# An antibody Fv against the ACB domain of human ACBD4

This site on the ACB domain of human acyl-CoA-binding domain-containing protein 4 poses a mixed chemical problem. Its helices and loops expose aromatic and aliphatic side chains beside basic ones, so a binder must cover greasy surface while leaving charges solvated or paired.

Target sequence: CQKQFQAAVSVIQNLPKNGSYRPSYEEMLRFYSYYKQATMGPCLVPRPGFWDPIGRYKWDAWNSLGKMSREEAMSAYITEMKLVAQKVID

Starting Fv: VH: QVQLVQSGAEVKKPGASVKVSCKASGYTFIEYSINWMRQAPGQGLEWMGWIMVIVGLTTYADKFQGRVTFTLDTSISTAYMELSRLRSDDTAVYYCARGEFGFPITFDYWGQGTLVTVSS VL: DVVMTQSPLSLPVTLGQPASISCRSSQSLPKIKGFYFLHWYLQKPGQSPQLLIYLASYRFSGVPDRFSGSGSGTDFTLKISRVEAEDVGVYYCMQTLNTLATFGQGTKLEIK

Folding the sequences together gives this model.
């Protein structure tokens, strides 16, 4: 699982970076959520308190994937990476 | 505990390049970003850009576009900043800092800084 | 580009007295999911910067409650209720809209 993430990151690093593409906050949260689901499984930890707004956003993103399997989450991450790779090239 | 340890001071001539490393420990490297800043002697902080570790995407401040490259070696939890075609006004302390992912970039832990001196 | 302007640039303060630092953006900063993407750092002499306040008003872990942040739109303020000797250094505000960061020019706080 970690080796698959490392491989995907390496692919993006080797793409030509001539454009000004920047991921949106929503794209960033999707990558985070797929990563957490693929590596930790469905979210089973309690939601952070109101004093930790960043932690709450991360938790909400992860928890929103419900019972998505680790394999489904990895596939979703790879699919999203392919979309991003196209945006970087374009 | 979260630590970011940078490579040592460098002395360079104009026209050369410098590559500064930033080794992270004490947290899951891929879950956070790495941001690069610099600070010329007696001057304020200047953001150079960031790299989103989970995907490998980079964003560079316009001023540095075309001269700076951020890279990663995730197998050793290390980020790199390379600045090319150095000028004397690139003399500065260069910092890496850990940033949040998927939210506003806050720089909660910083490296110790790397002095890069560019002189003839 | 968003420009962040701090005032004052130099702030001599008597120990035990309050201090206030202003940070103004060239564009009104929108709320994103209920928060302003405006943060404050302290760089003590000879040290790397450290995070004090994030999302305009949240204190980072370990930051004393004498530090507070407030503001909206274009105008943001960092307050220190009672200045201590360890508070000496340069204070920076920073905005992070659209995954881009911009620092203010810094406010040097000194004990007079």
């Amino acid at each position: 699982c970690q080796k698959q993430f490392q491989a995907a990151v390496s692919v993006i690093q080797n793409l030509p970076k001539n454009g000004s593409y920047r991921p949106s906050y929503e794209e960033m949260l999707r990558f985070y959520s797929y990563y957490k689901q693929a590596t930790m499984g469905p979210c089973l930890v309690p939601r952070p308190g109101f004093w930790d707004p960043i932690g709450r956003y991360k938790w909400d993103a992860w928890n929103s994937l419900g019972k998505m399997s680790r394999e489904e989450a990895m596939s979703a991450y790879i699919t999203e990476m392919k979309l991003v790779a196209q945006k970087v090239i374009d | 505990q979260v630590q970011l340890v940078q490579s040592g001071a460098e002395v360079k001539k104009p026209g050369a390049s410098v590559k500064v490393s930033c080794k992270a420990s004490g947290y899951t490297f891929i879950e956070y970003s790495i941001n690069w800043m610099r600070q010329a002697p007696g001057q304020g902080l200047e953001w150079m850009g960031w790299i989103m570790v989970i995907v490998g995407l980079t964003t560079y401040a316009d001023k540095f576009q075309g001269r700076v490259t951020f890279t990663l070696d995730t197998s050793i939890s290390t980020a790199y900043m390379e600045l090319s075609r150095l000028r004397s006004d690139d003399t500065a302390v260069y910092y890496c800092a850990r940033g949040e992912f998927g939210f506003p970039i806050t720089f909660d832990y910083w490296g110790q800084g790397t002095l890069v001196t560019v002189s003839s | 580009d968003v420009v962040m302007t701090q005032s004052p640039l130099s702030l001599p303060v008597t120990l035990g007295q309050p201090a206030s630092i202003s940070c103004r953006s060239s564009q009104s900063l929108p709320k994103i999911k209920g928060f302003y993407f405006l943060h404050w750092y302290l760089q003590k002499p000879g040290q790397s910067p450290q995070l004090l306040i994030y999302l305009a008003s949240y204190r980072f872990s370990g930051v004393p409650d004498r530090f507070s942040g407030s503001g909206s739109g274009t105008d943001f303020t960092l307050k220190i209720s009672r200045v201590e000797a360890e508070d000496v250094g340069v204070y920076y505000c920073m905005q992070t809209l659209n995954t881009l960061a911009t620092f203010g020019q810094g406010t040097k706080l000194e004990i007079k």

Nothing here is measured; structures and binding effects alike are computed predictions. Numbering is sequential along each chain. Antibody residues are marked VH or VL, and unmarked residues belong to the target. Each mutant is built on and compared with the reference, the best design so far.

1. VH F101A removes a CDR-H3 ring that rests on M28, F31 and Y32. Were the Fv to take on this mutation, the predicted result would be better binding, so it becomes the reference. The alanine makes no steady contact, and VL T99 loses M28. The contacts do not explain the gain; perhaps the ring fits only under strain.

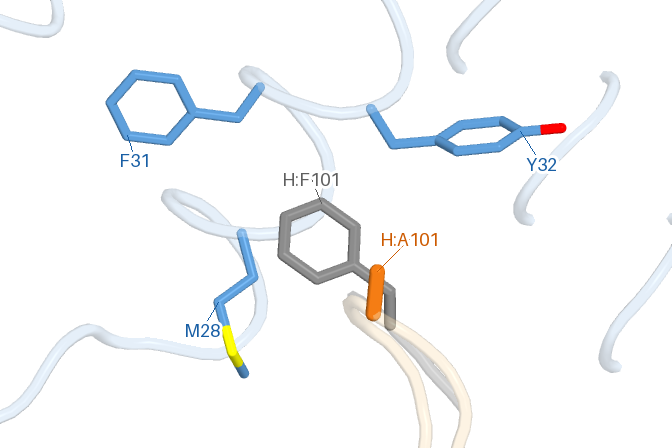
VH F101A, with the old side chain gray, the new one orange, and target M28, F31 and Y32 blue. Only one of the repeated predictions is pictured each time, with dashes for its possible hydrogen bonds; the text follows the consensus of the predictions, so the two can differ.

2. VH V55I enlarges a CDR-H2 residue lying against F31, while VL K33V shortens a CDR-L1 residue on Y57. The pair is expected to leave affinity about the same, and the reference stays. The isoleucine adds Y77 and the valine keeps Y57, suggesting that this contact does not need lysine's charge.

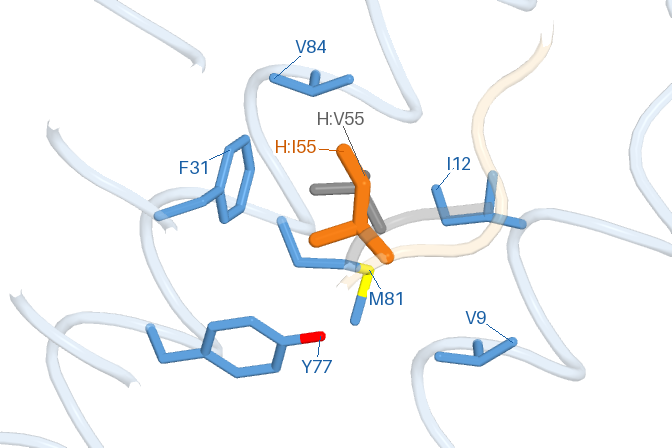
VH V55I among target I12, F31, Y77 and M81.

3. VH I105V trims a CDR-H3 residue grazing Y25, and VL T96N alters a CDR-L3 residue whose backbone hydrogen-bonds to the same tyrosine. The computed verdict is neutral, and neither is kept. The valine settles against Y25, and the hydrogen bond survives, presumably because it needs only the main chain.

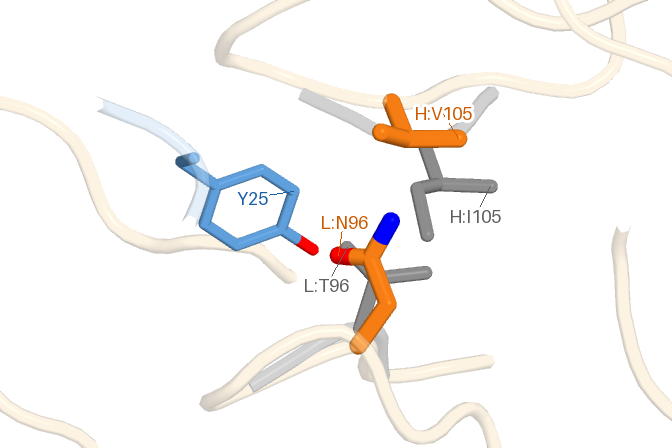
VH I105V and VL T96N beside target Y25.

4. In CDR-H2, VH M52F replaces a methionine on M28 and F31, and VH G56Q adds a side chain where glycine skims V9, I12 and Q13. Predicted affinity is lower than the reference's, so both are dropped. The glutamine meets V9 and hydrogen-bonds to Q13, but the phenylalanine holds only M28, and VH I54 also loses F31. Poorer coverage of F31 may be the cost, though either mutation could cause it.

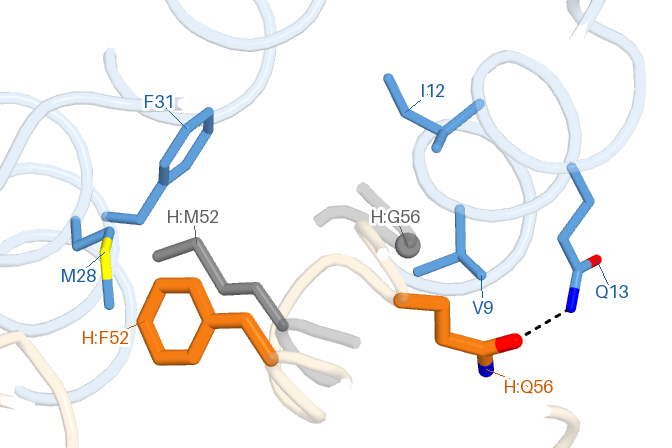
VH M52F and VH G56Q with target V9, I12, Q13, M28 and F31.

5. VH T59F puts a ring where a CDR-H2 threonine leans on R22. Carrying it, the Fv is predicted to attach far less firmly, and the reference stands. The mutant cannot be placed reliably on the target, so crowding near R22 is only a guess.

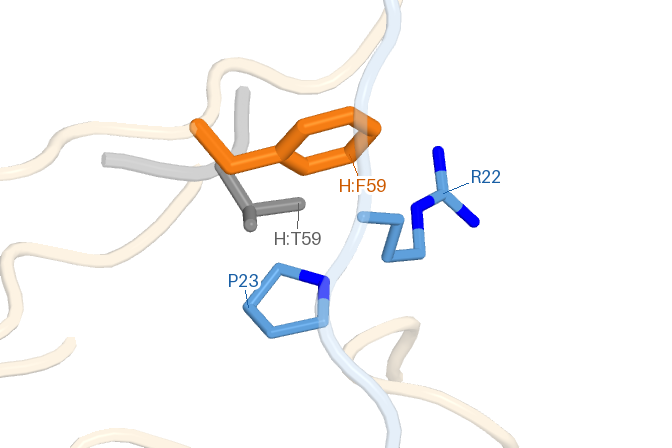
VH T59F near target R22 and P23.

6. VL K33W exchanges the lysine on Y57 for an indole. Were the Fv to adopt it, modelled binding would weaken, so lysine stays. The tryptophan touches Y25, L29 and Y57 and hydrogen-bonds to E26. However, VH F103 leaves Y57, and VH E100 loses I54 and its K58 salt bridge while approaching the like charge of D52. The local gains seem to come at CDR-H3's expense.

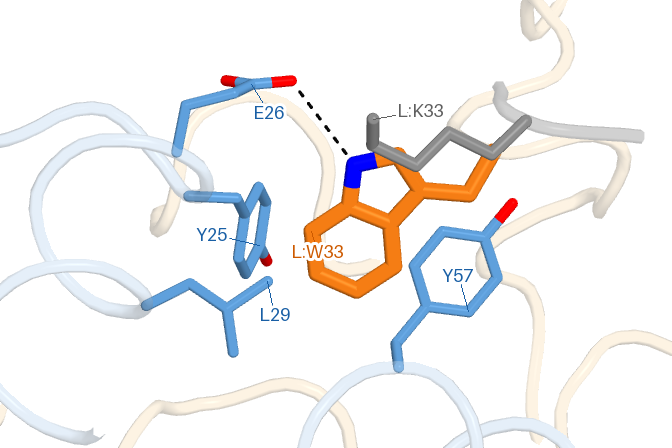
VL K33W with target Y25, E26, L29 and Y57.

7. VH I54L alters a CDR-H2 residue that lies on F31 and Y35, its backbone bonded to Y77; VL K33H replaces the lysine on Y57. Together they are expected to leave affinity essentially intact, and neither is retained. Both keep their partners, the leucine adding packing with F5 and Y77, the histidine a backbone hydrogen bond to Y57. Extra contacts apparently need not mean extra stability.

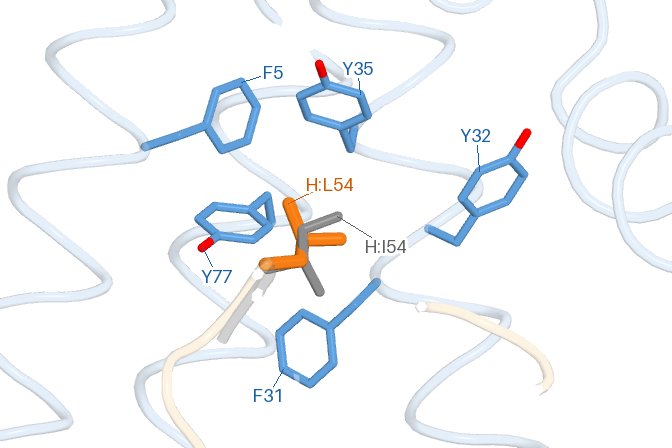
VH I54L among target F5, F31, Y32, Y35 and Y77.

8. VH P104I replaces a CDR-H3 proline that brushes Y25, alongside VL K33W at the Y57 contact. The predicted verdict is strongly unfavorable, and both are discarded. The isoleucine reaches Y25 and I54 and the indole again spreads toward L29, while VH L57 loses P23 and VH T59 loses R22. The drop exceeds that of tryptophan alone, suggesting that isoleucine adds a penalty in this pairing.

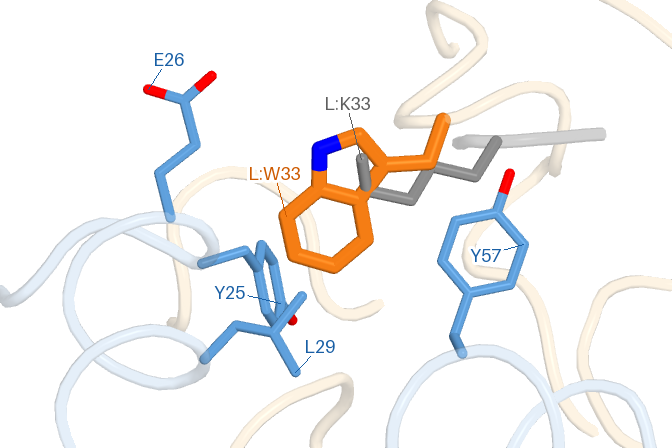
VL K33W in the double mutant, with target Y25, E26, L29 and Y57.

9. VH G56L enlarges the glycine near V9, I12 and Q13, and VL T99L replaces a CDR-L3 threonine on Y25. Modelled affinity is far lower, leaving the reference unchanged. VH L56 engages I12, Q13 and K17, and VL L99 shifts to M28, while VH W50 loses M28 and VH T59 loses R22. Either leucine might be displacing established contacts.

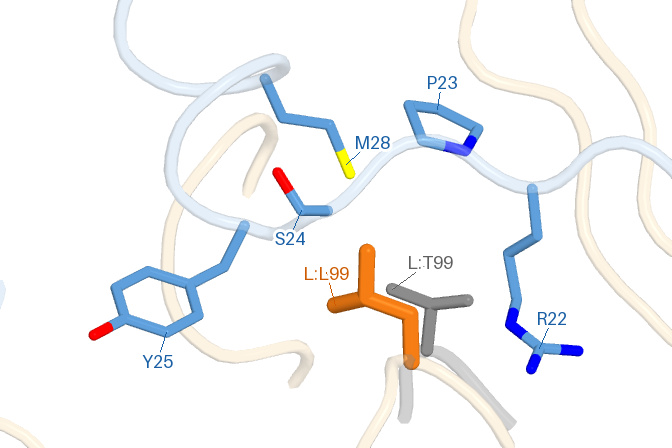
VL T99L with target R22, P23, S24, Y25 and M28.

10. VH S33V changes a CDR-H1 serine with no steady contact, and VL F37L shrinks a CDR-L1 residue on Y25. Carrying both, the Fv is predicted to attach more firmly and becomes the reference. The valine just reaches M28, and the leucine keeps Y25. An easier fit is plausible, but the contacts explain little and the credit cannot be divided.

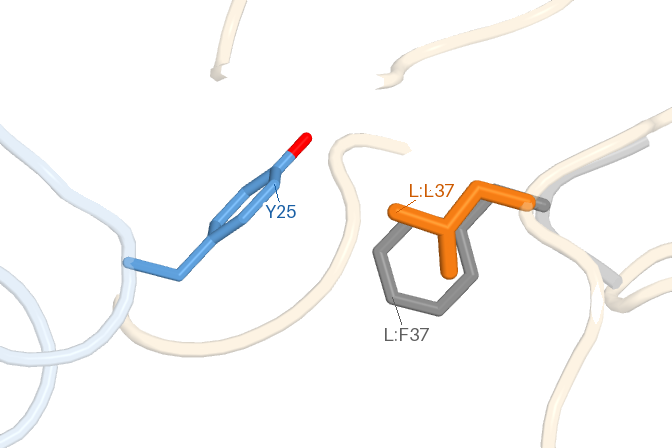
VL F37L beside target Y25.

11. VH L57V shortens a CDR-H2 leucine on I12, P23 and V84; VH E100Q neutralizes the CDR-H3 glutamate that touches I54 and pairs with K58. Were both adopted, predicted binding would hardly change, so the reference holds. The valine lies on Y21 and P23. The glutamine keeps I54 and hydrogen-bonds to K58, which may substitute for the salt bridge.

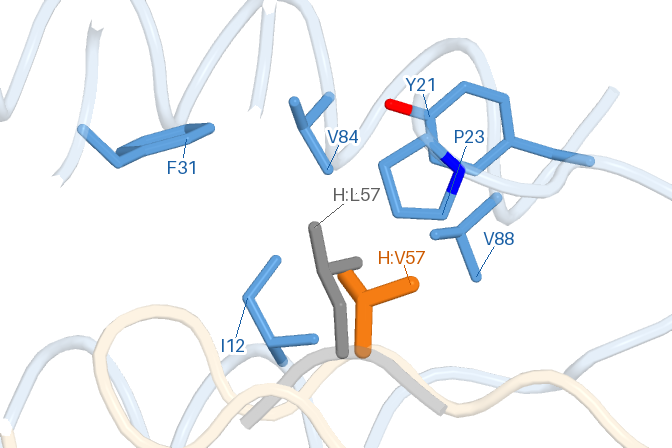
VH L57V with target I12, Y21, P23 and V84.

12. VH I51T changes a CDR-H2 residue without a steady target partner, and VL L55F enlarges a CDR-L2 residue on P53. The pair is expected to lower affinity slightly and is set aside. The threonine remains out of contact and the ring adds I54, but VL L37 loses Y25 and VH D62 loses its salt bridge to R22. A small shift in docking may outweigh the added packing.

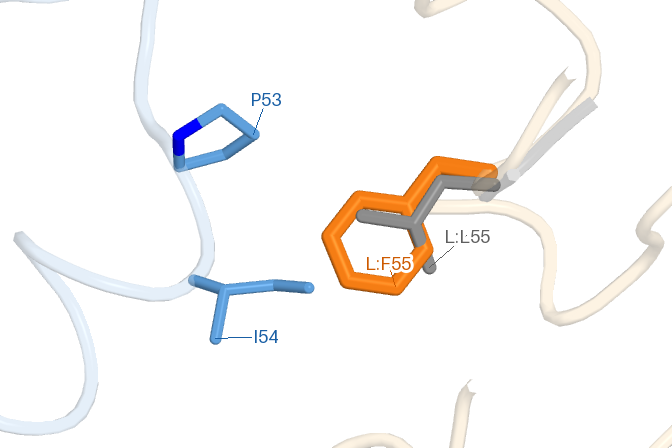
VL L55F beside target P53 and I54.

13. VH V53Y enlarges a CDR-H2 residue grazing V9, and VL T96M replaces the threonine whose backbone bonds to Y25. The computed verdict is unfavorable, and neither goes forward. The tyrosine covers F5 and V9 and the methionine preserves the bond, but backbone-mediated hydrogen bonds from VH L72 to Q13 and VL T99 to P23 disappear. Bulk at either site could be responsible.

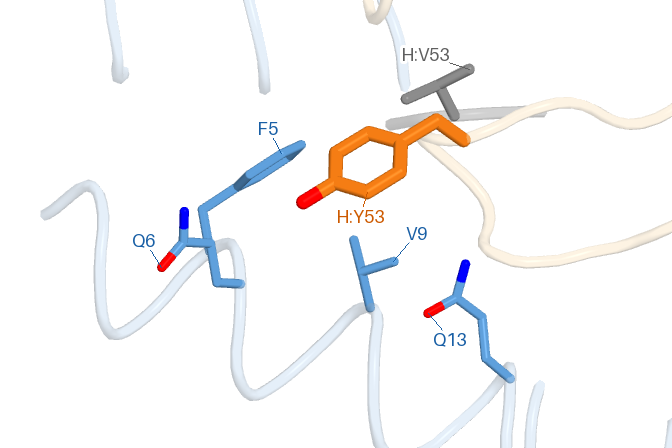
VH V53Y with target F5, Q6, V9 and Q13.

14. VH P104G removes the proline ring that lightly touches Y25. Predicted affinity is similar to that of the reference, which stays. Glycine only skims Y25 and I54, so proline's rigidity appears dispensable in this background.

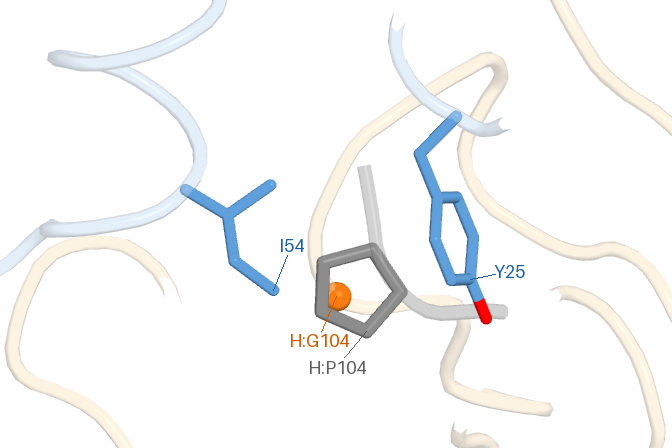
VH P104G near target Y25 and I54.

15. In CDR-H1, VH I30V trims a residue on F5 and Y35, and VH E31M replaces a glutamate that touches Y35 and pairs with K36. Carrying both, the Fv is predicted to attach about as firmly, and neither is kept. The valine retains only Y35, while methionine lies along Y32, Y35 and K36, perhaps repaying the lost salt bridge with packing.

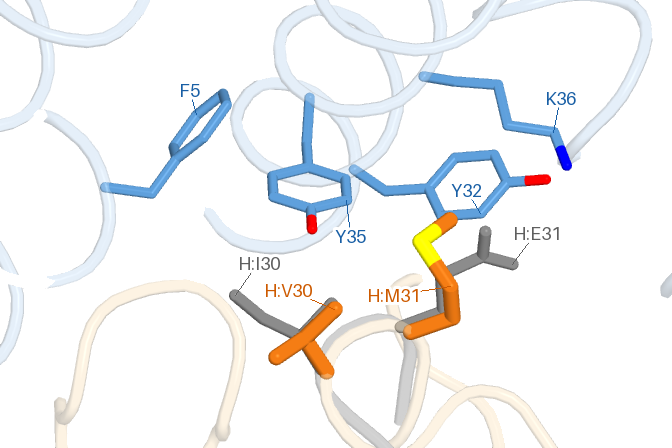
VH I30V and VH E31M with target F5, Y32, Y35 and K36.

16. VH V53P puts proline at the glancing V9 contact, and VL F35N replaces a CDR-L1 ring on target P53. Were the Fv to take on both, predicted binding would improve slightly, and this becomes the reference. The proline still grazes V9, and the asparagine hydrogen-bonds to Y57. VH F103 gains Y25 and L29, and VH P104 gains Y57. Removing the ring may let CDR-H3 settle, although the proline could also contribute.

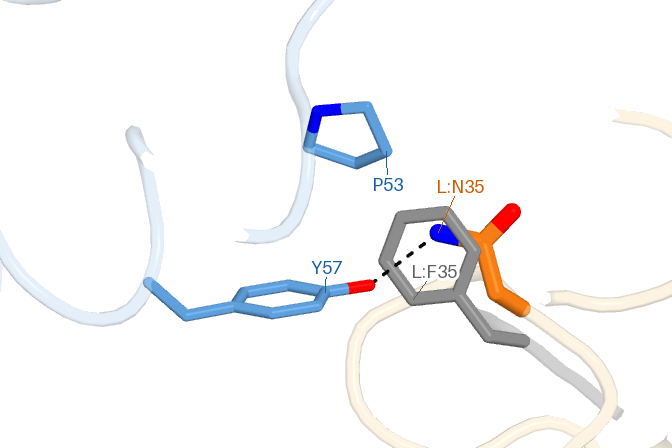
VL F35N with target P53 and Y57.

The best design of the series is mutant 16, combining VH S33V, VH V53P, VH F101A, VL F35N and VL F37L. It is predicted to bind far better than the start, with a confidently modelled interface.

Final Fv: VH: QVQLVQSGAEVKKPGASVKVSCKASGYTFIEYVINWMRQAPGQGLEWMGWIMPIVGLTTYADKFQGRVTFTLDTSISTAYMELSRLRSDDTAVYYCARGEAGFPITFDYWGQGTLVTVSS VL: DVVMTQSPLSLPVTLGQPASISCRSSQSLPKIKGNYLLHWYLQKPGQSPQLLIYLASYRFSGVPDRFSGSGSGTDFTLKISRVEAEDVGVYYCMQTLNTLATFGQGTKLEIK

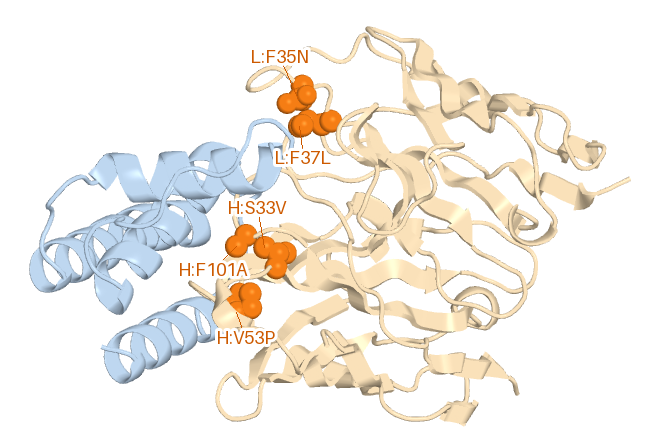
The final complex, with the target pale blue, the Fv pale orange, and side chains that differ from the start as orange spheres.

The predictions favor a hydrophobic CDR-H2, with VH W50 and VH M52 on M28 and medium aliphatic side chains at VH 54, 55 and 57 around F31. Y25 is surrounded by VH F103, VH I105, VL L37, VL T99 and the VL T96 backbone, while Y57 takes packing from VL K33 and a hydrogen bond from VL N35. R22 is held by the compact VH T59 and acidic VH D62. Glutamates at VH 31 and 100 pair with K36 and K58, though neutral replacements are tolerated in the pairs tested.

Above all, the predictions favor restraint in size: alanine at VH 101 and, as parts of paired mutations, smaller nonaromatic residues at VL 35 and 37. They disfavor phenylalanine at VH 59, tryptophan at VL 33 and, less certainly, enlarging VH G56. Avoid bulk that wins local contacts while dislodging those of other loops.